# Mutating a minibinder against a Pseudoclavibacter Aha1-like protein

The starting design was an 87-residue helical minibinder, modelled with its second and third helices against the Activator of Hsp90 ATPase homologue 1/2-like C-terminal domain-containing protein from Pseudoclavibacter. None of these binders was made or assayed, so all structures and binding effects are predictions.

Target sequence: MFTPSIDISVRIKAPAELIWQALVDEDLRELWWADSEFKTKRGAKITARSLRPGKKKPRITTGNITKIDAPEELHFTWKTKSGDFETDVVLIVVQQKDKKSKVRVLEQGFPRGDYAEIHVAKYRDGWREHLLQLQELFEDGPGRKLATNSLKNA

Starting binder sequence: GREEIRRAFRERVLEILREHMTGNDASEEDDKAYETVELLAFLYAYLEMRAEAERLGRRLSEEEERAIVDAKKAMLAALVLAHVASQ

On binder helix 2, D31, E35 and E38 faced a basic patch formed by target R52, K55, R59 and K122, while binder L39 and F42 lay against a target helix. Binder helix 3 ran past target P53, D125 and R128, and D25, in a binder loop, held the target loop at K55 to K57. Each step mutated the baseline, meaning the best binder so far, and was compared with it.

## Step 1: V69->K

V69, on binder helix 3, only grazed target D125. With lysine there, predicted affinity decreased sharply, and the complex could not be modelled reliably. Despite the nearby acid, there may have been too little room for a long, charged side chain.

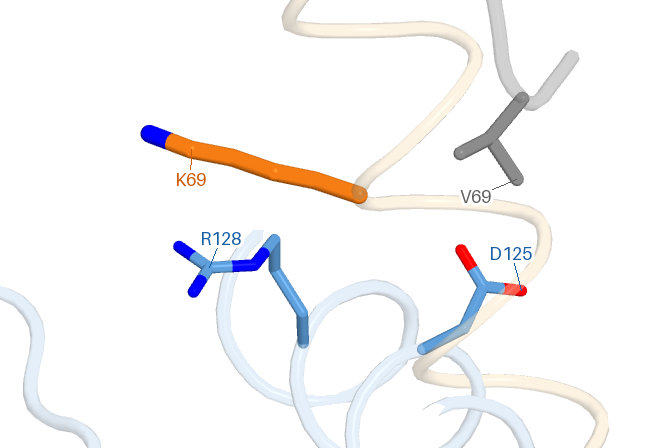
V69->K laid onto the baseline pose near target D125 and R128, with the old side chain gray, the new one orange and target residues blue. Throughout, dashed lines are the polar contacts of just the one model drawn; a bond that most other predictions lack is treated as absent in the text.

## Step 2: Y34->L

Y34, on binder helix 2, rested against target R52 and K55 and hydrogen-bonded to the backbone of P53. Leucine decreased predicted affinity and left the binder's placement uncertain. A branched aliphatic group was probably a poor substitute for a flat ring along this loop, and it offered no hydroxyl.

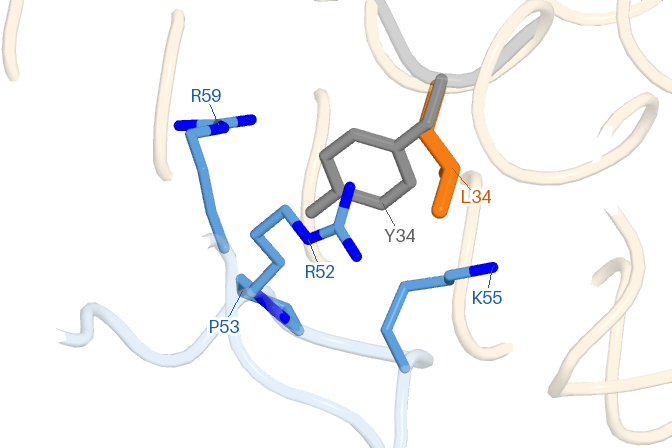
Y34->L superposed on the baseline pose, with target R52, P53, K55 and R59.

## Step 3: E35->I

From helix 2, binder E35 formed salt bridges with target R52, R59 and K122. The mutation to isoleucine caused a large decrease in predicted affinity. No dependable pose emerged, plausibly because those clustered positive charges had lost a shared partner.

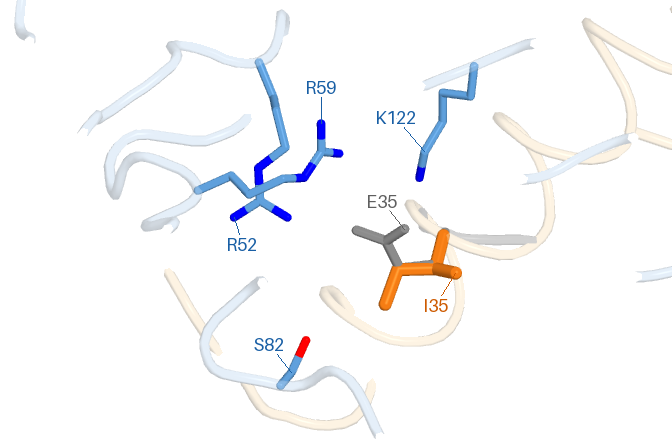
E35->I laid onto the baseline pose among target R52, R59, S82 and K122.

## Step 4: D31->H

One turn earlier, binder D31 paired with target R52 and K55. Predicted affinity decreased steeply when histidine took its place, and the binding mode became unclear. Histidine is bulkier and mostly neutral, so it presumably could not sustain those salt bridges.

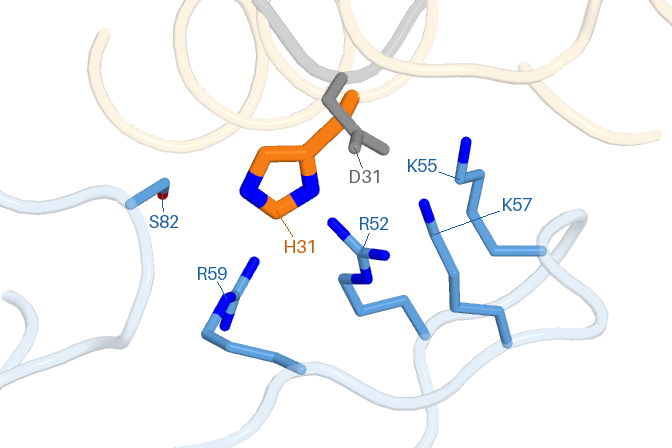
D31->H overlaid on the baseline pose, with target R52, K55, K57 and R59.

## Step 5: Y34->S

Serine was next to replace binder Y34, the ring lying along target R52, P53 and K55. The decrease in predicted affinity was large, and no convincing pose was found. Since leucine had cost less, side-chain bulk seemed to matter here, and serine's hydroxyl probably could not reach as far as tyrosine's.

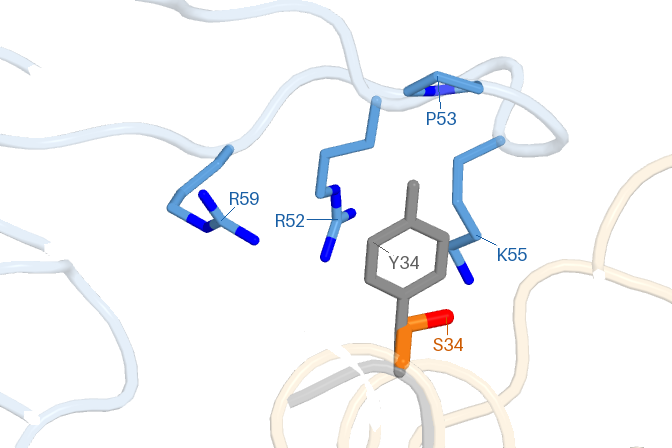
Y34->S placed on the baseline pose beside target R52, P53, K55 and R59.

## Step 6: K73->Y

K73, on binder helix 3, made a salt bridge with target D125. Tyrosine left predicted affinity essentially unchanged, so the starting design remained the baseline. The ring leaned on target P53 instead, and binder R66 gained a salt bridge with target E129, while binder D25 lost some of its hold on target K55 and K56. These gains and losses may have cancelled.

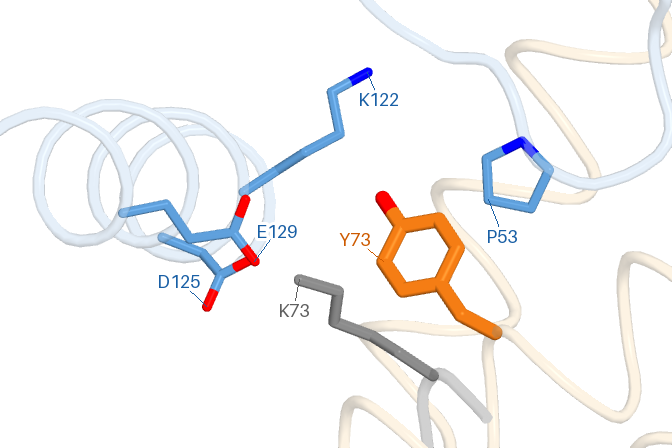
K73->Y with target P53, K122, D125 and E129.

## Step 7: L43->A

L43, on binder helix 2, made only glancing contact with target I118. Trimming it to alanine greatly increased predicted affinity, and this variant became the baseline. Alanine touched I118 just as lightly, but binder Y46 now reached target E117. Removing bulk may have let the helix settle better, although the contacts alone did not explain so large an effect.

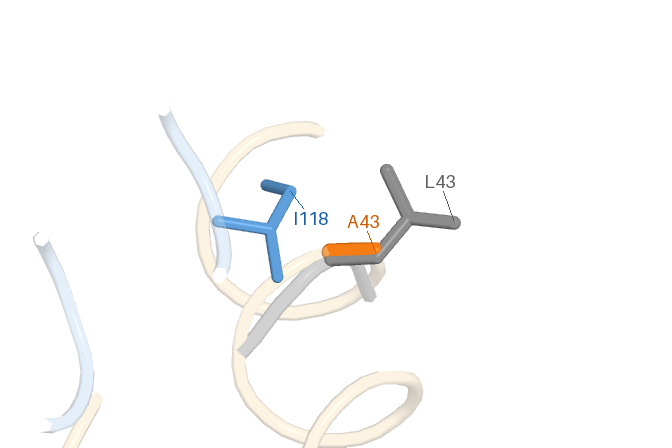
L43->A beside target I118.

## Step 8: R66->Q

In the new baseline, R66 on binder helix 3 lay against target R128, putting positive charges side by side. Predicted affinity increased with glutamine, and the mutation was carried forward. Q66 still lay against R128 and hydrogen-bonded to both it and target D125, while binder D70 was no longer close to the like charge of target E129. Trading repulsion for hydrogen bonds was the likely benefit.

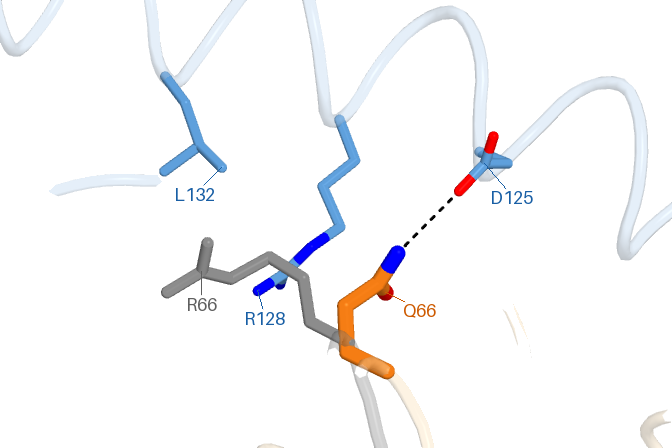
R66->Q with target D125, R128 and L132.

## Step 9: K73->E

Binder K73 by now bridged target D125 and E129. Reversing its charge strongly decreased predicted affinity. The glutamate sat close to target D125, and binder E38 lost its packing against target K122. Because neutral tyrosine had been tolerated on the earlier baseline, repulsion between acids was a likelier cause than the missing salt bridges alone.

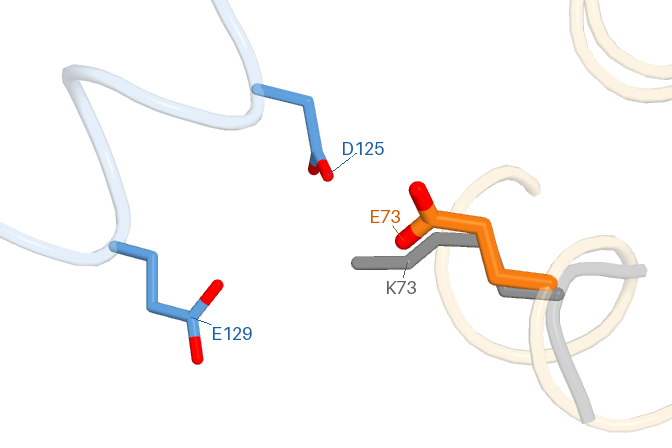
K73->E with target D125 and E129.

## Step 10: D31->W

This step returned to binder D31 and its salt bridges with target R52 and K55, substituting tryptophan. A large decrease in predicted affinity followed, with no trustworthy placement of the binder. Together with the histidine result, this suggested a need for negative charge, small size or both.

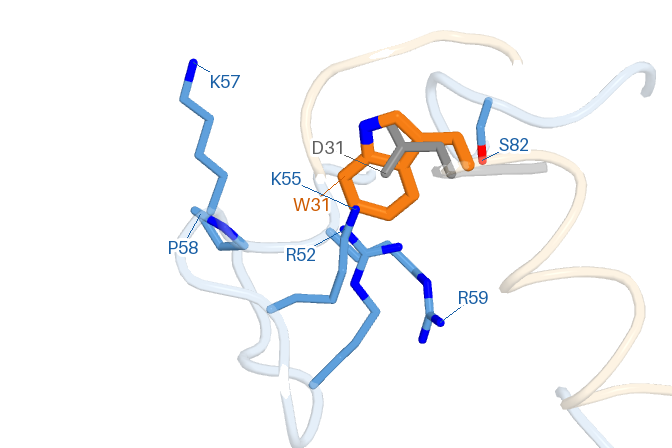
D31->W superposed on the baseline pose near target R52, K55, K57, P58 and R59.

## Step 11: F42->V

F42, on binder helix 2, covered A121, K122 and D125 of the target helix. With valine, predicted affinity decreased greatly and the pose was unresolved. The short, branched side chain probably could not span the surface that the ring had covered.

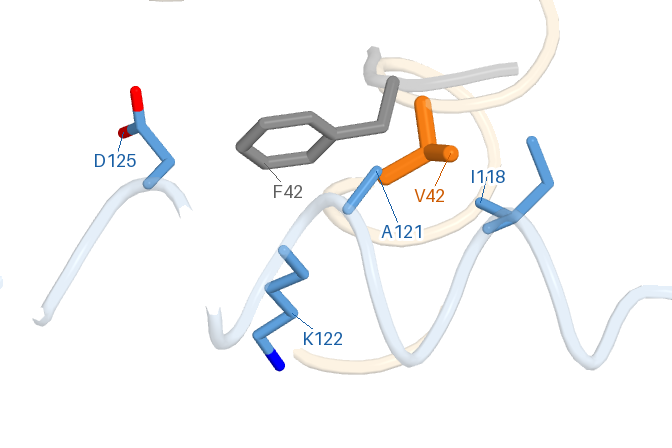
V42 from F42->V laid onto the baseline pose, facing target I118, A121, K122 and D125.

## Step 12: F42->W

The same phenylalanine, over target A121, K122 and D125, was then changed to tryptophan. Predicted affinity decreased, though less than with valine. The indole kept those contacts and extended to target I118, but binder A43 lost touch with I118 and binder E38 stopped packing against target K122. The larger ring apparently made room for itself at its neighbours' expense.

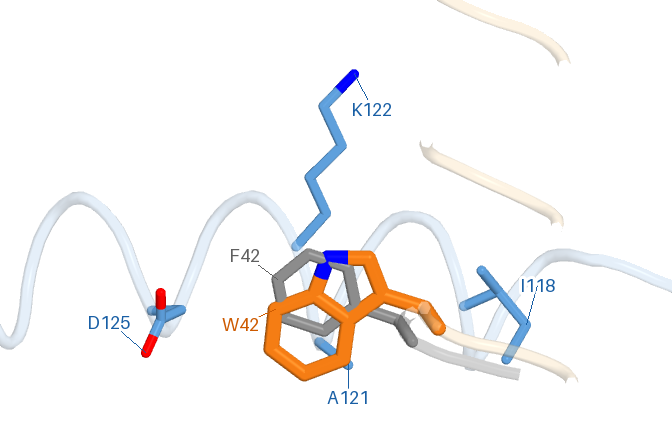
F42->W with target I118, A121, K122 and D125.

## Step 13: F42->Y

Tyrosine added a hydroxyl to the ring of binder F42, which lay on target A121, K122 and D125. Predicted affinity held about level, and the baseline kept phenylalanine. Y42 preserved the packing and hydrogen-bonded to D125, a bond that perhaps only repaid the cost of taking both groups out of water.

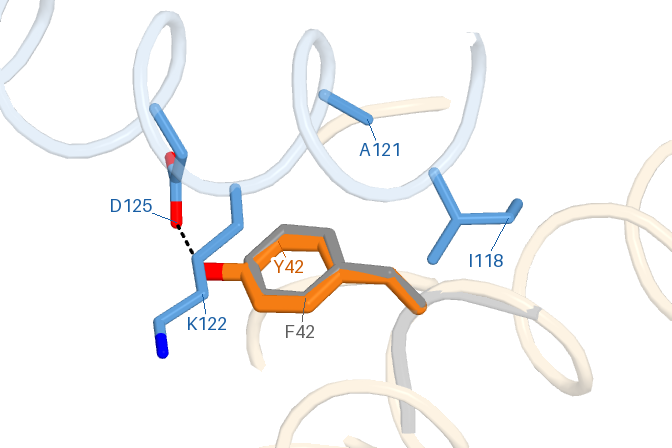
F42->Y with target I118, A121, K122 and D125.

## Step 14: K72->Y

K72, on binder helix 3, had no persistent contact with the target. Changing it to tyrosine made no appreciable difference to predicted affinity, and the mutation was not kept. Tyrosine found no lasting partner either, as expected for a position outside the interface.

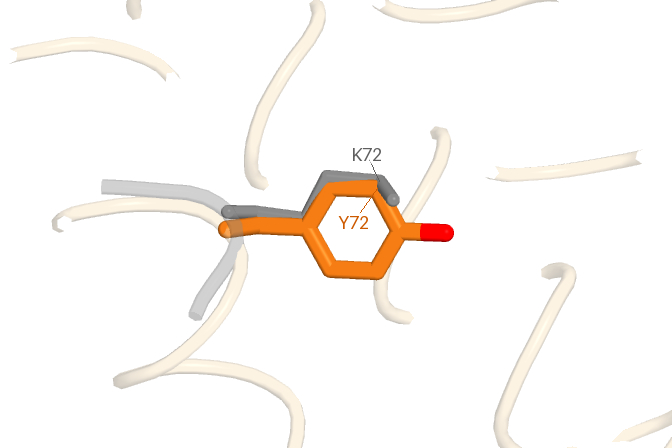
K72->Y, with no target residue near enough to be drawn.

## Step 15: Y46->I

Y46, on binder helix 2, sat against target E117 and I118. Isoleucine increased predicted affinity and joined the baseline. It kept those contacts, and binder R50 gained a salt bridge with target E117, although binder Y34 lost its hydrogen bond to the backbone of target P53. The more compact side chain may have given R50 room to approach.

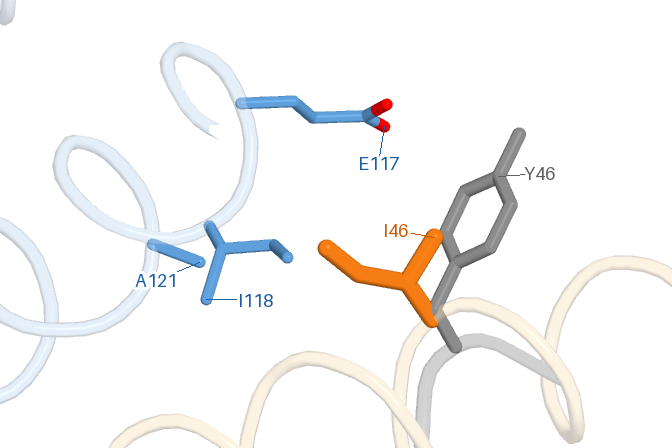
Y46->I with target E117, I118 and A121.

## Step 16: F42->Y

With I46 in place, binder F42 still covered target A121, K122 and D125, and tyrosine was tried again. Predicted affinity stayed about the same, so phenylalanine remained. The packing was retained and the hydrogen bond to D125 reappeared, suggesting once more that the ring did the useful work.

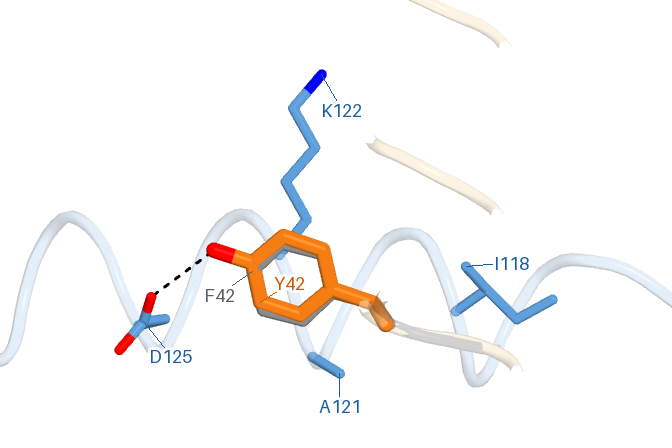
F42->Y in the I46 background, with target I118, A121, K122 and D125.

## The final design: L43->A + R66->Q + Y46->I

The best design in the series carried these three mutations. Its predicted affinity was greatly increased over the start, and its interface was modelled with confidence.

Final binder sequence: GREEIRRAFRERVLEILREHMTGNDASEEDDKAYETVELLAFAYAILEMRAEAERLGRRLSEEEEQAIVDAKKAMLAALVLAHVASQ

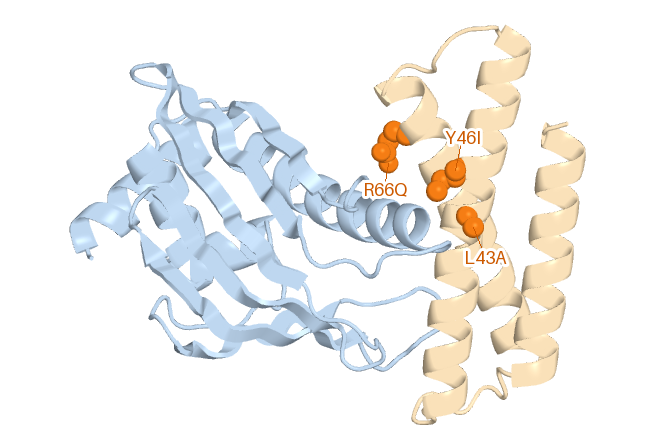
The whole final complex, with the target pale blue, the binder pale orange and the side chains from L43->A + R66->Q + Y46->I as orange spheres.

## What this target wants from a binder

The predictions favored acids facing the target's basic patch. Every replacement of binder D31 or E35 was very costly, and D25 and E38 made similar pairings but were never varied. They also favored aromatic packing, with tyrosine at binder position 34 against the target loop and phenylalanine or tyrosine at 42 against the target helix. Smaller side chains fared worse at both positions, as did tryptophan at 42.

Near target E117 and I118, compact nonpolar residues were preferred: alanine at binder position 43 and isoleucine at 46, with R50 supplying a salt bridge. On binder helix 3, the predictions favored neutral, hydrogen-bonding glutamine at 66 and accepted lysine or tyrosine at 73. The choices to avoid there were lysine at 69 and those that put like charges together, namely arginine at 66 beside target R128 and glutamate at 73 beside target D125.